Student: The target is pyridoxamine 5'-phosphate oxidase from Actinomycetes.

Target sequence: MDTQQEGMQELRKILDKADIAILTTTNAQGQLVSRPLAVHGKDFDGDLWFFTEDPSPKADEIRANPQVNVSISTGKGYLSIAGTASLTRDQAKIDELWGPTVSAWFENGRDDPAVALIKVDADTAEYWSMDAPRVVSAIKMVKGLVTGSKPDSGKNEVIDL

Starting minibinder: SERARDYLRLLKEHVRAIKRSGGDPVEVERAKQRLYRLFKAKYGRPHAEEFRRGLNILIAMSQ

Tutor: All structures and effects here come from a structural model, so they are plausible predictions that remain unmeasured.

Student: What do the binder substitutions V15→N and R53→Q do in the first step?

Tutor: They are predicted to destabilize the complex severely. V15 packs against target A104 and W105, and R53 forms a salt bridge with target D19. The variant has no reliable pose, so losing a nonpolar contact, a charge pair or both is only a possible explanation.

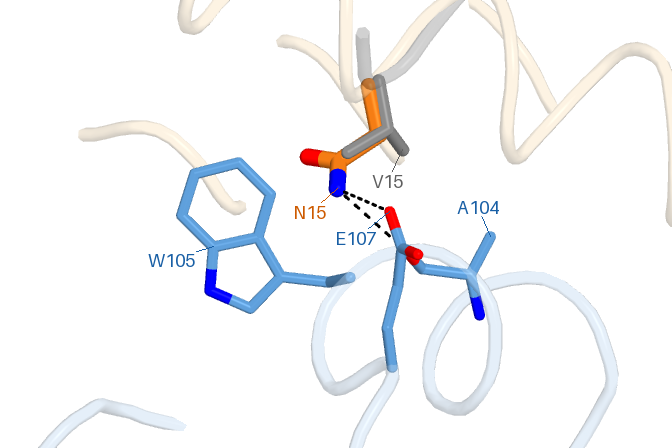
V15→N near target A104, W105 and E107, with the old side chain gray, the new one orange and the target blue. Here and below, any dashes link polar atoms that lie close in one sampled model; the description keeps to bonds found in a majority of the models.

Student: What about Y7→W and K19→N?

Tutor: Predicted affinity is much lower. W7 only grazes target P100, where Y7 packed, and the shorter N19 scarcely reaches target W105. Binder I18 also loses W105 and L11 loses P100, suggesting that the first helix sits less snugly.

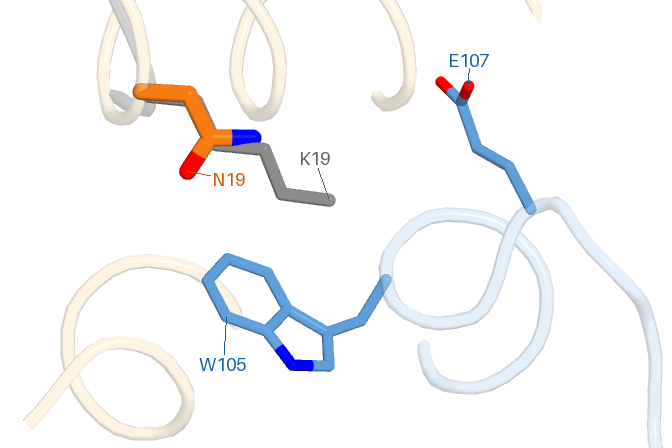
K19→N beside target W105 and E107.

Student: And A4→E with V15→A?

Tutor: This is predicted to improve binding, and becomes the parent. Position 4 has no lasting target contact either way. A15 gives up target A104 but keeps W105, while binder R16 gains a salt bridge to target E107. The smaller side chain may let the helix settle closer, though neither substitution is tested alone.

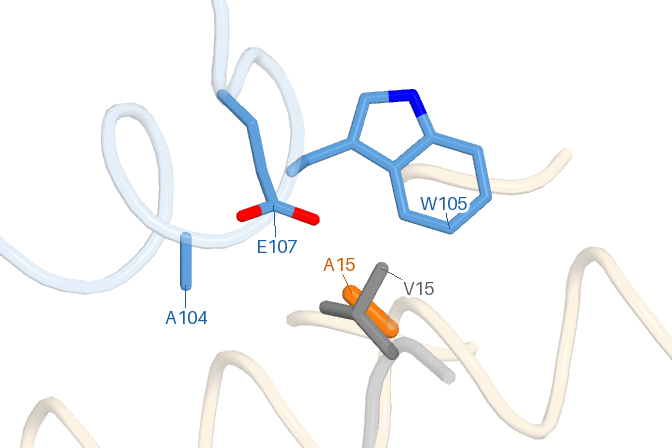
V15→A beside target A104, W105 and E107.

Student: Next come A41→K, H47→Q, G54→A and S62→G.

Tutor: Predicted affinity is essentially unchanged, so the parent stays. Positions 41 and 47 make no stable target contact, and A54 skims target T101 as glycine did. G62 loses most of serine's contact with target W105, which suggests that contact is dispensable.

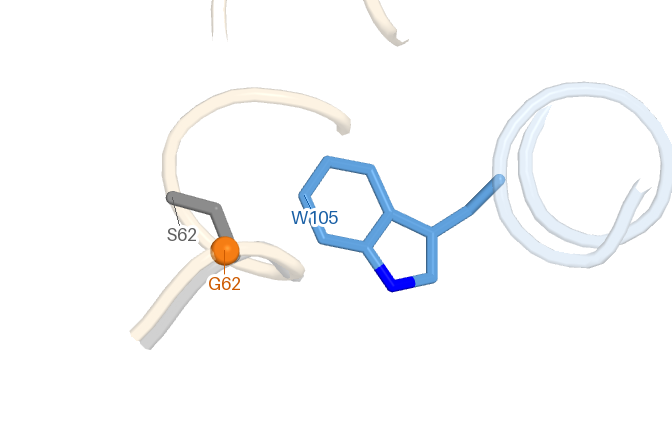
S62→G beside target W105.

Student: How about Y7→R, H14→F, L38→E and L55→Q?

Tutor: The set is computed to be favorable, and all four carry into the new parent. R7 trades packing on target P100 for a hydrogen bond to the neighboring T101, while binder L11 loosens from T101. The other three lack steady target contacts but could affect the binder's fold, so the hydrogen bond cannot take sole credit.

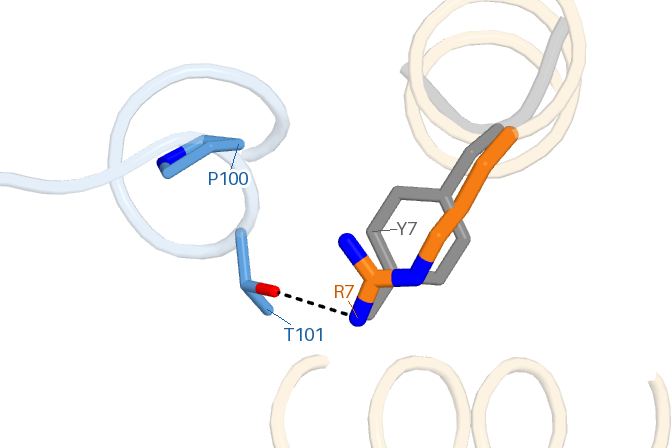
Y7→R beside target P100 and T101.

Student: What follows from I57→M and L58→A?

Tutor: They are predicted to impair binding sharply. Binder L58 lies against target T101 and W105, which alanine hardly reaches, probably leaving a gap. M57 keeps T101 but shifts from target D19 to A38. Binder M61 exchanges target V102 for F51, and R7 loses its hydrogen bond.

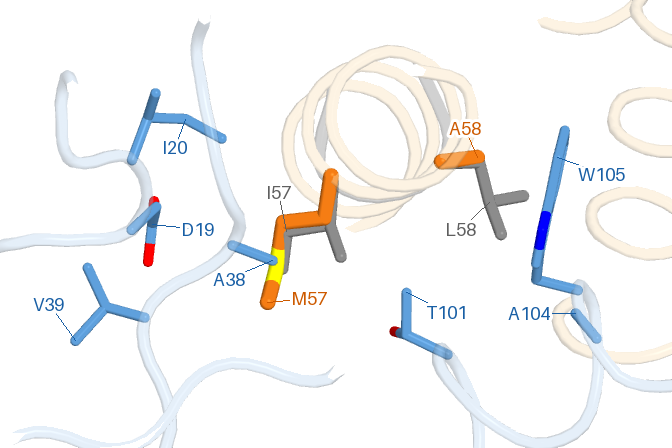
I57→M and L58→A among target D19, I20, A38, T101 and W105.

Student: Suppose we combine R16→L, R53→K, I57→L and M61→F.

Tutor: That is computed to be strongly unfavorable. The salt bridges to target E107 and D19 both disappear. L57 adds target I20 and A38, and F61 exchanges target F106 for F51, but this nonpolar packing apparently cannot compensate.

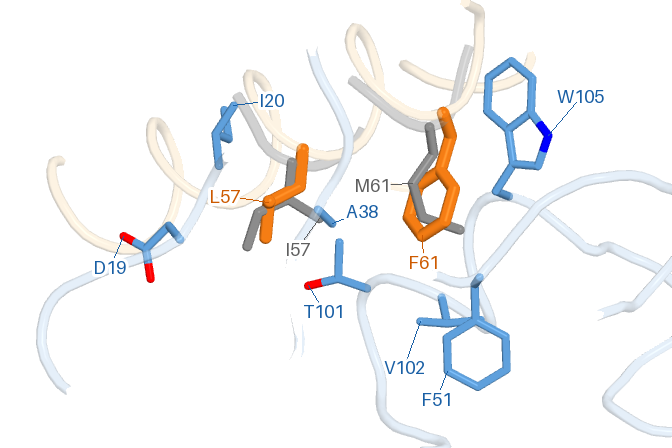
M61→F and I57→L among target I20, A38, F51, V102 and W105.

Student: What of L11→I, K12→F, G54→M and Q63→N?

Tutor: Predicted affinity is lower. F12 adds contact with target S103, M54 packs against target T101, and N63 hydrogen-bonds to the target's P36 backbone, while I11 remains marginal. However, R7 loses its bond to T101 and binder A60 leaves P36, perhaps because the added bulk displaces them.

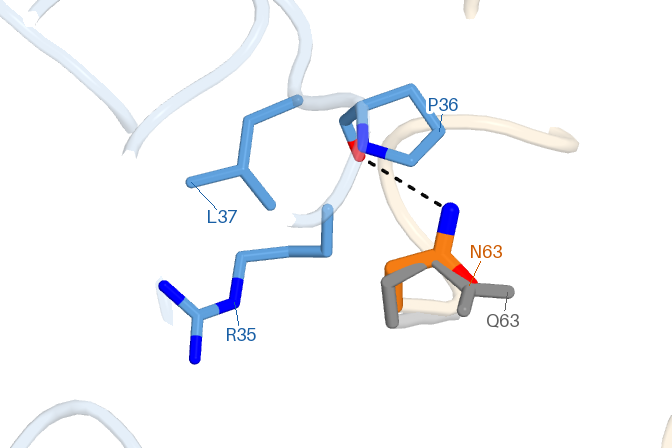
Q63→N beside target R35, P36 and L37.

Student: And A15→D, K19→L, R53→Y and G54→N?

Tutor: The complex is predicted to be greatly destabilized, with no trustworthy pose. In the parent, A15 and K19 rest on target W105, K19 also hydrogen-bonds to its backbone, and R53 pairs with target D19. Leucine cannot donate that bond, tyrosine lacks the charge, and aspartate likely suits an aromatic surface poorly.

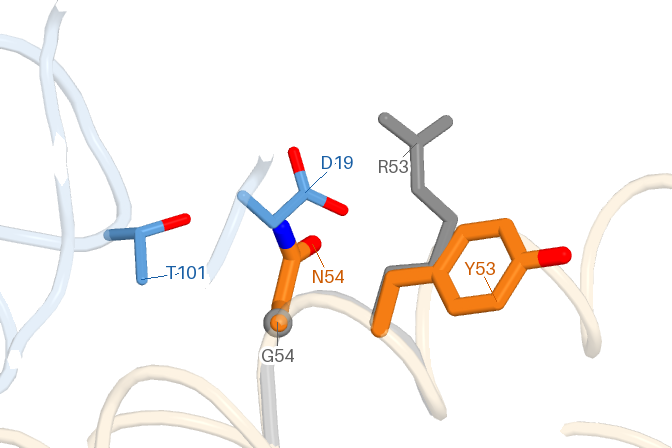
R53→Y and G54→N, laid onto the parent's pose, near target D19 and T101.

Student: What happens with L8→Q, L11→Q, R53→K and N56→M?

Tutor: They are predicted to impair binding. Q8 replaces packing on target P100 with hydrogen bonds to its backbone and to target S103, and K53 keeps the D19 salt bridge this time. Q11 and M56 offer little contact. Binder R7 and L58 both lose target T101, which may outweigh the new bonds.

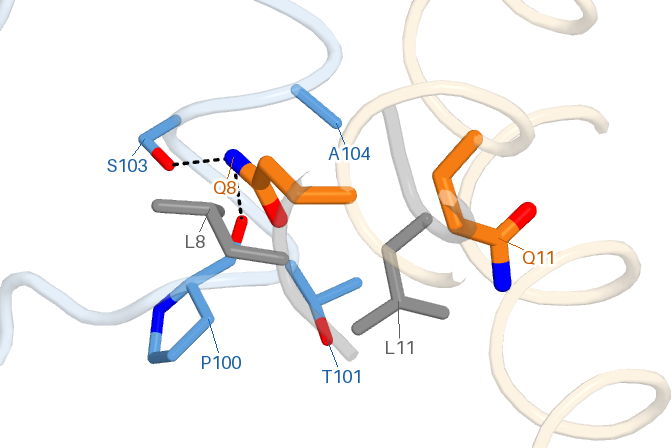
L8→Q and L11→Q near target P100, T101, S103 and A104.

Student: Then K12→R with K19→Y?

Tutor: Predicted affinity is far lower. R12 packs on target A104 as lysine did. Y19 still contacts target W105, but hydrogen-bonds to target E53 instead of the W105 backbone. That backbone bond may matter, though the contacts do not fully explain so large a drop.

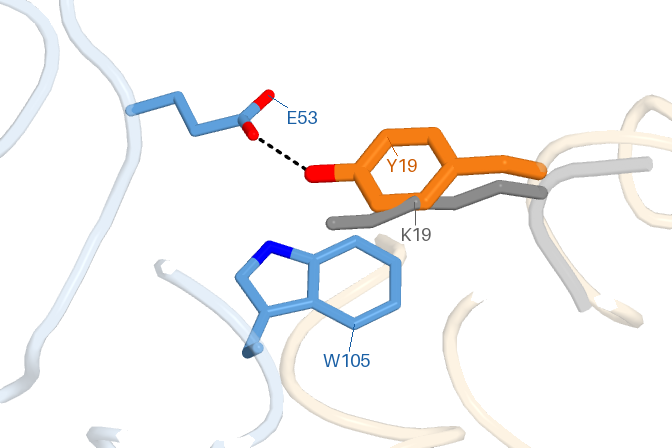
K19→Y beside target E53 and W105.

Student: What about R7→F, I57→Y, L58→N and A60→M?

Tutor: These are computed to be highly unfavorable. F7 and N58 both lose target T101. The larger Y57 reaches target H40, and M60 spreads onto target I20 and A38, but R53's salt bridge and M61's contact with target V102 vanish. The bulk seems to shift the third helix.

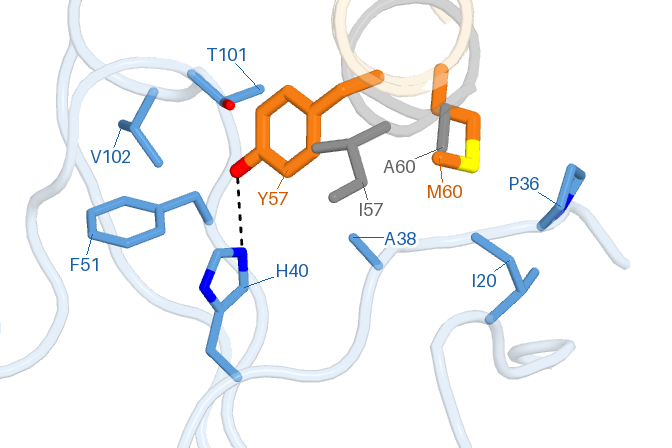
I57→Y and A60→M among target I20, P36, A38, H40 and V102.

Student: And K12→M, R16→K, I57→N and A60→E?

Tutor: They are predicted to destabilize the complex greatly. M12 keeps target A104, but K16 loses the E107 salt bridge despite its charge. N57 leaves target D19 and T101 for A38. E60 pairs with target R35, yet binder Q63 loses R35, P36 and its bond to target K58, so the new pairing appears costly.

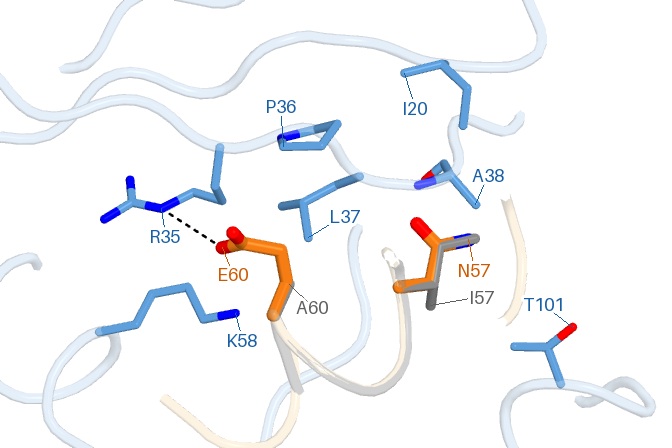
A60→E and I57→N, with the parent laid onto the new pose, near target R35, P36, A38 and K58.

Student: How do R16→Y, K19→L, L58→F and M61→H fare?

Tutor: Predicted affinity is drastically lower, and no pose is dependable. R16's salt bridge is no longer possible, and the other three parent residues all touch target W105. Rigid rings may fit there less well than leucine and methionine, but the cause cannot be isolated.

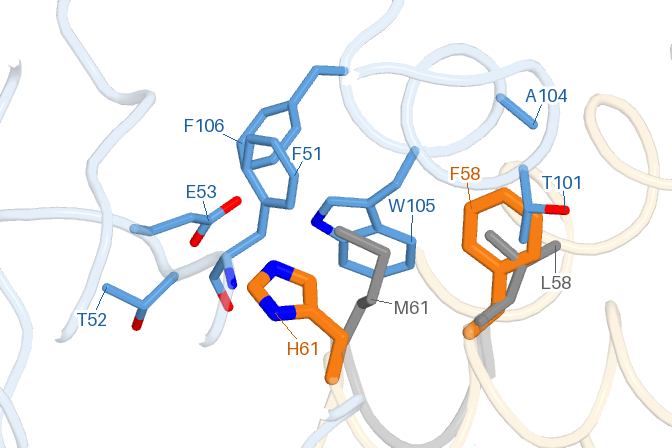
M61→H and L58→F, laid onto the parent's pose, near target F51, T101, W105 and F106.

Student: What do L8→F, I57→V, L58→N and S62→Q give?

Tutor: They are predicted to impair binding heavily. F8 gains target T101, but V57, N58 and R7 all lose it, while Q62 keeps target W105. V57 moves toward target I20, L37 and A38, and M61 leaves target V102, suggesting another displaced third helix.

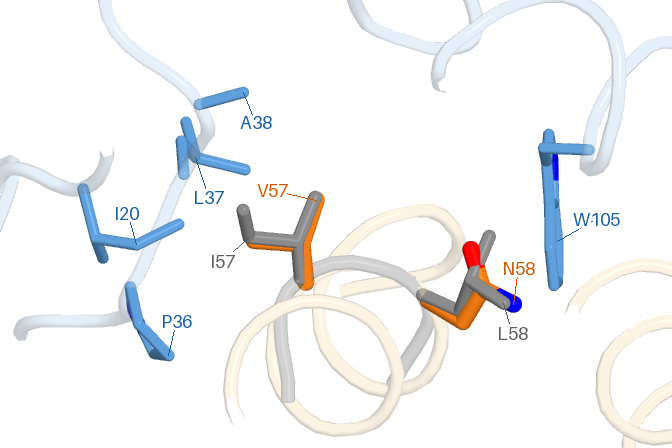
I57→V and L58→N, with the parent laid onto the new pose, near target I20, L37, A38 and W105.

Student: And L8→M, L11→T, K12→R and K19→R?

Tutor: This is computed to be unfavorable. M8, T11 and R12 all pack against target A104, and R19 keeps lysine's contacts while adding a salt bridge to target E53. Only R7's hydrogen bond to T101 is lost, so the contacts explain the decline incompletely.

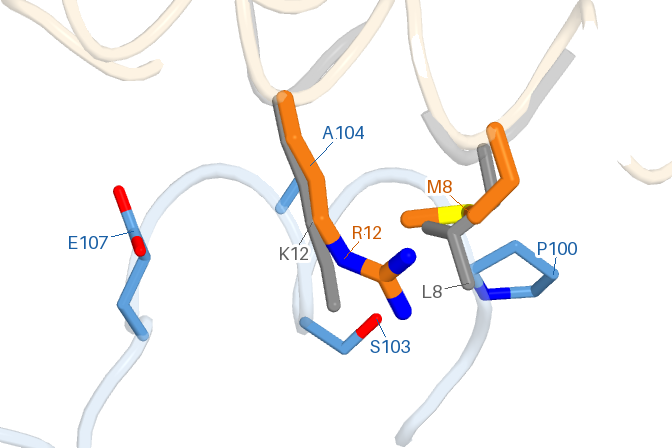
L8→M and K12→R near target P100, S103, A104 and E107.

Student: Which design is best overall?

Tutor: The parent from step five, carrying A4→E, Y7→R, H14→F, V15→A, L38→E and L55→Q. Its modelled interface is confident, and its predicted affinity is much higher than at the start.

Final sequence: SERERDRLRLLKEFARAIKRSGGDPVEVERAKQRLYREFKAKYGRPHAEEFRRGQNILIAMSQ

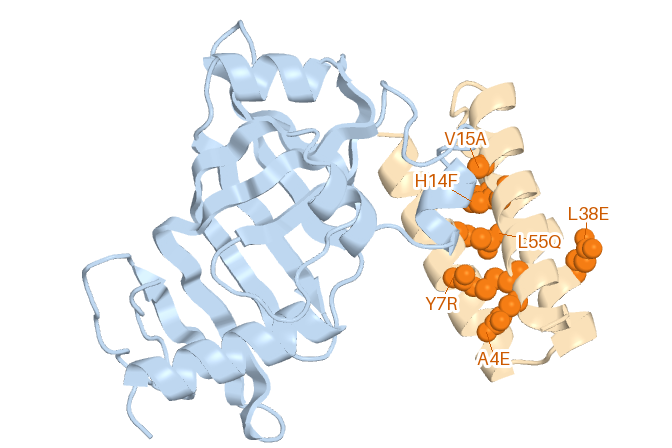
The final complex, with the target pale blue, the binder pale orange and the changed side chains as orange spheres.

Student: So what does this target want from a binder?

Tutor: The predictions favor enclosing target W105 with a small A15 and the aliphatic portions of I18, K19, L58 and M61, with K19 also bonding to its backbone. Binder I57 and L58 cover target T101, and L8 and K12 rest on target P100 and A104. Around this center, they favor arginines at 7, 16 and 53, meeting target T101, E107 and D19, and a small A60 with Q63 at target P36.

They disfavor shortened or polar replacements at 57 and 58, rings at 19 and 61, and bulk or charge at 60, although these were always tried alongside other substitutions. New contacts repeatedly fail to raise predicted affinity when established ones are lost.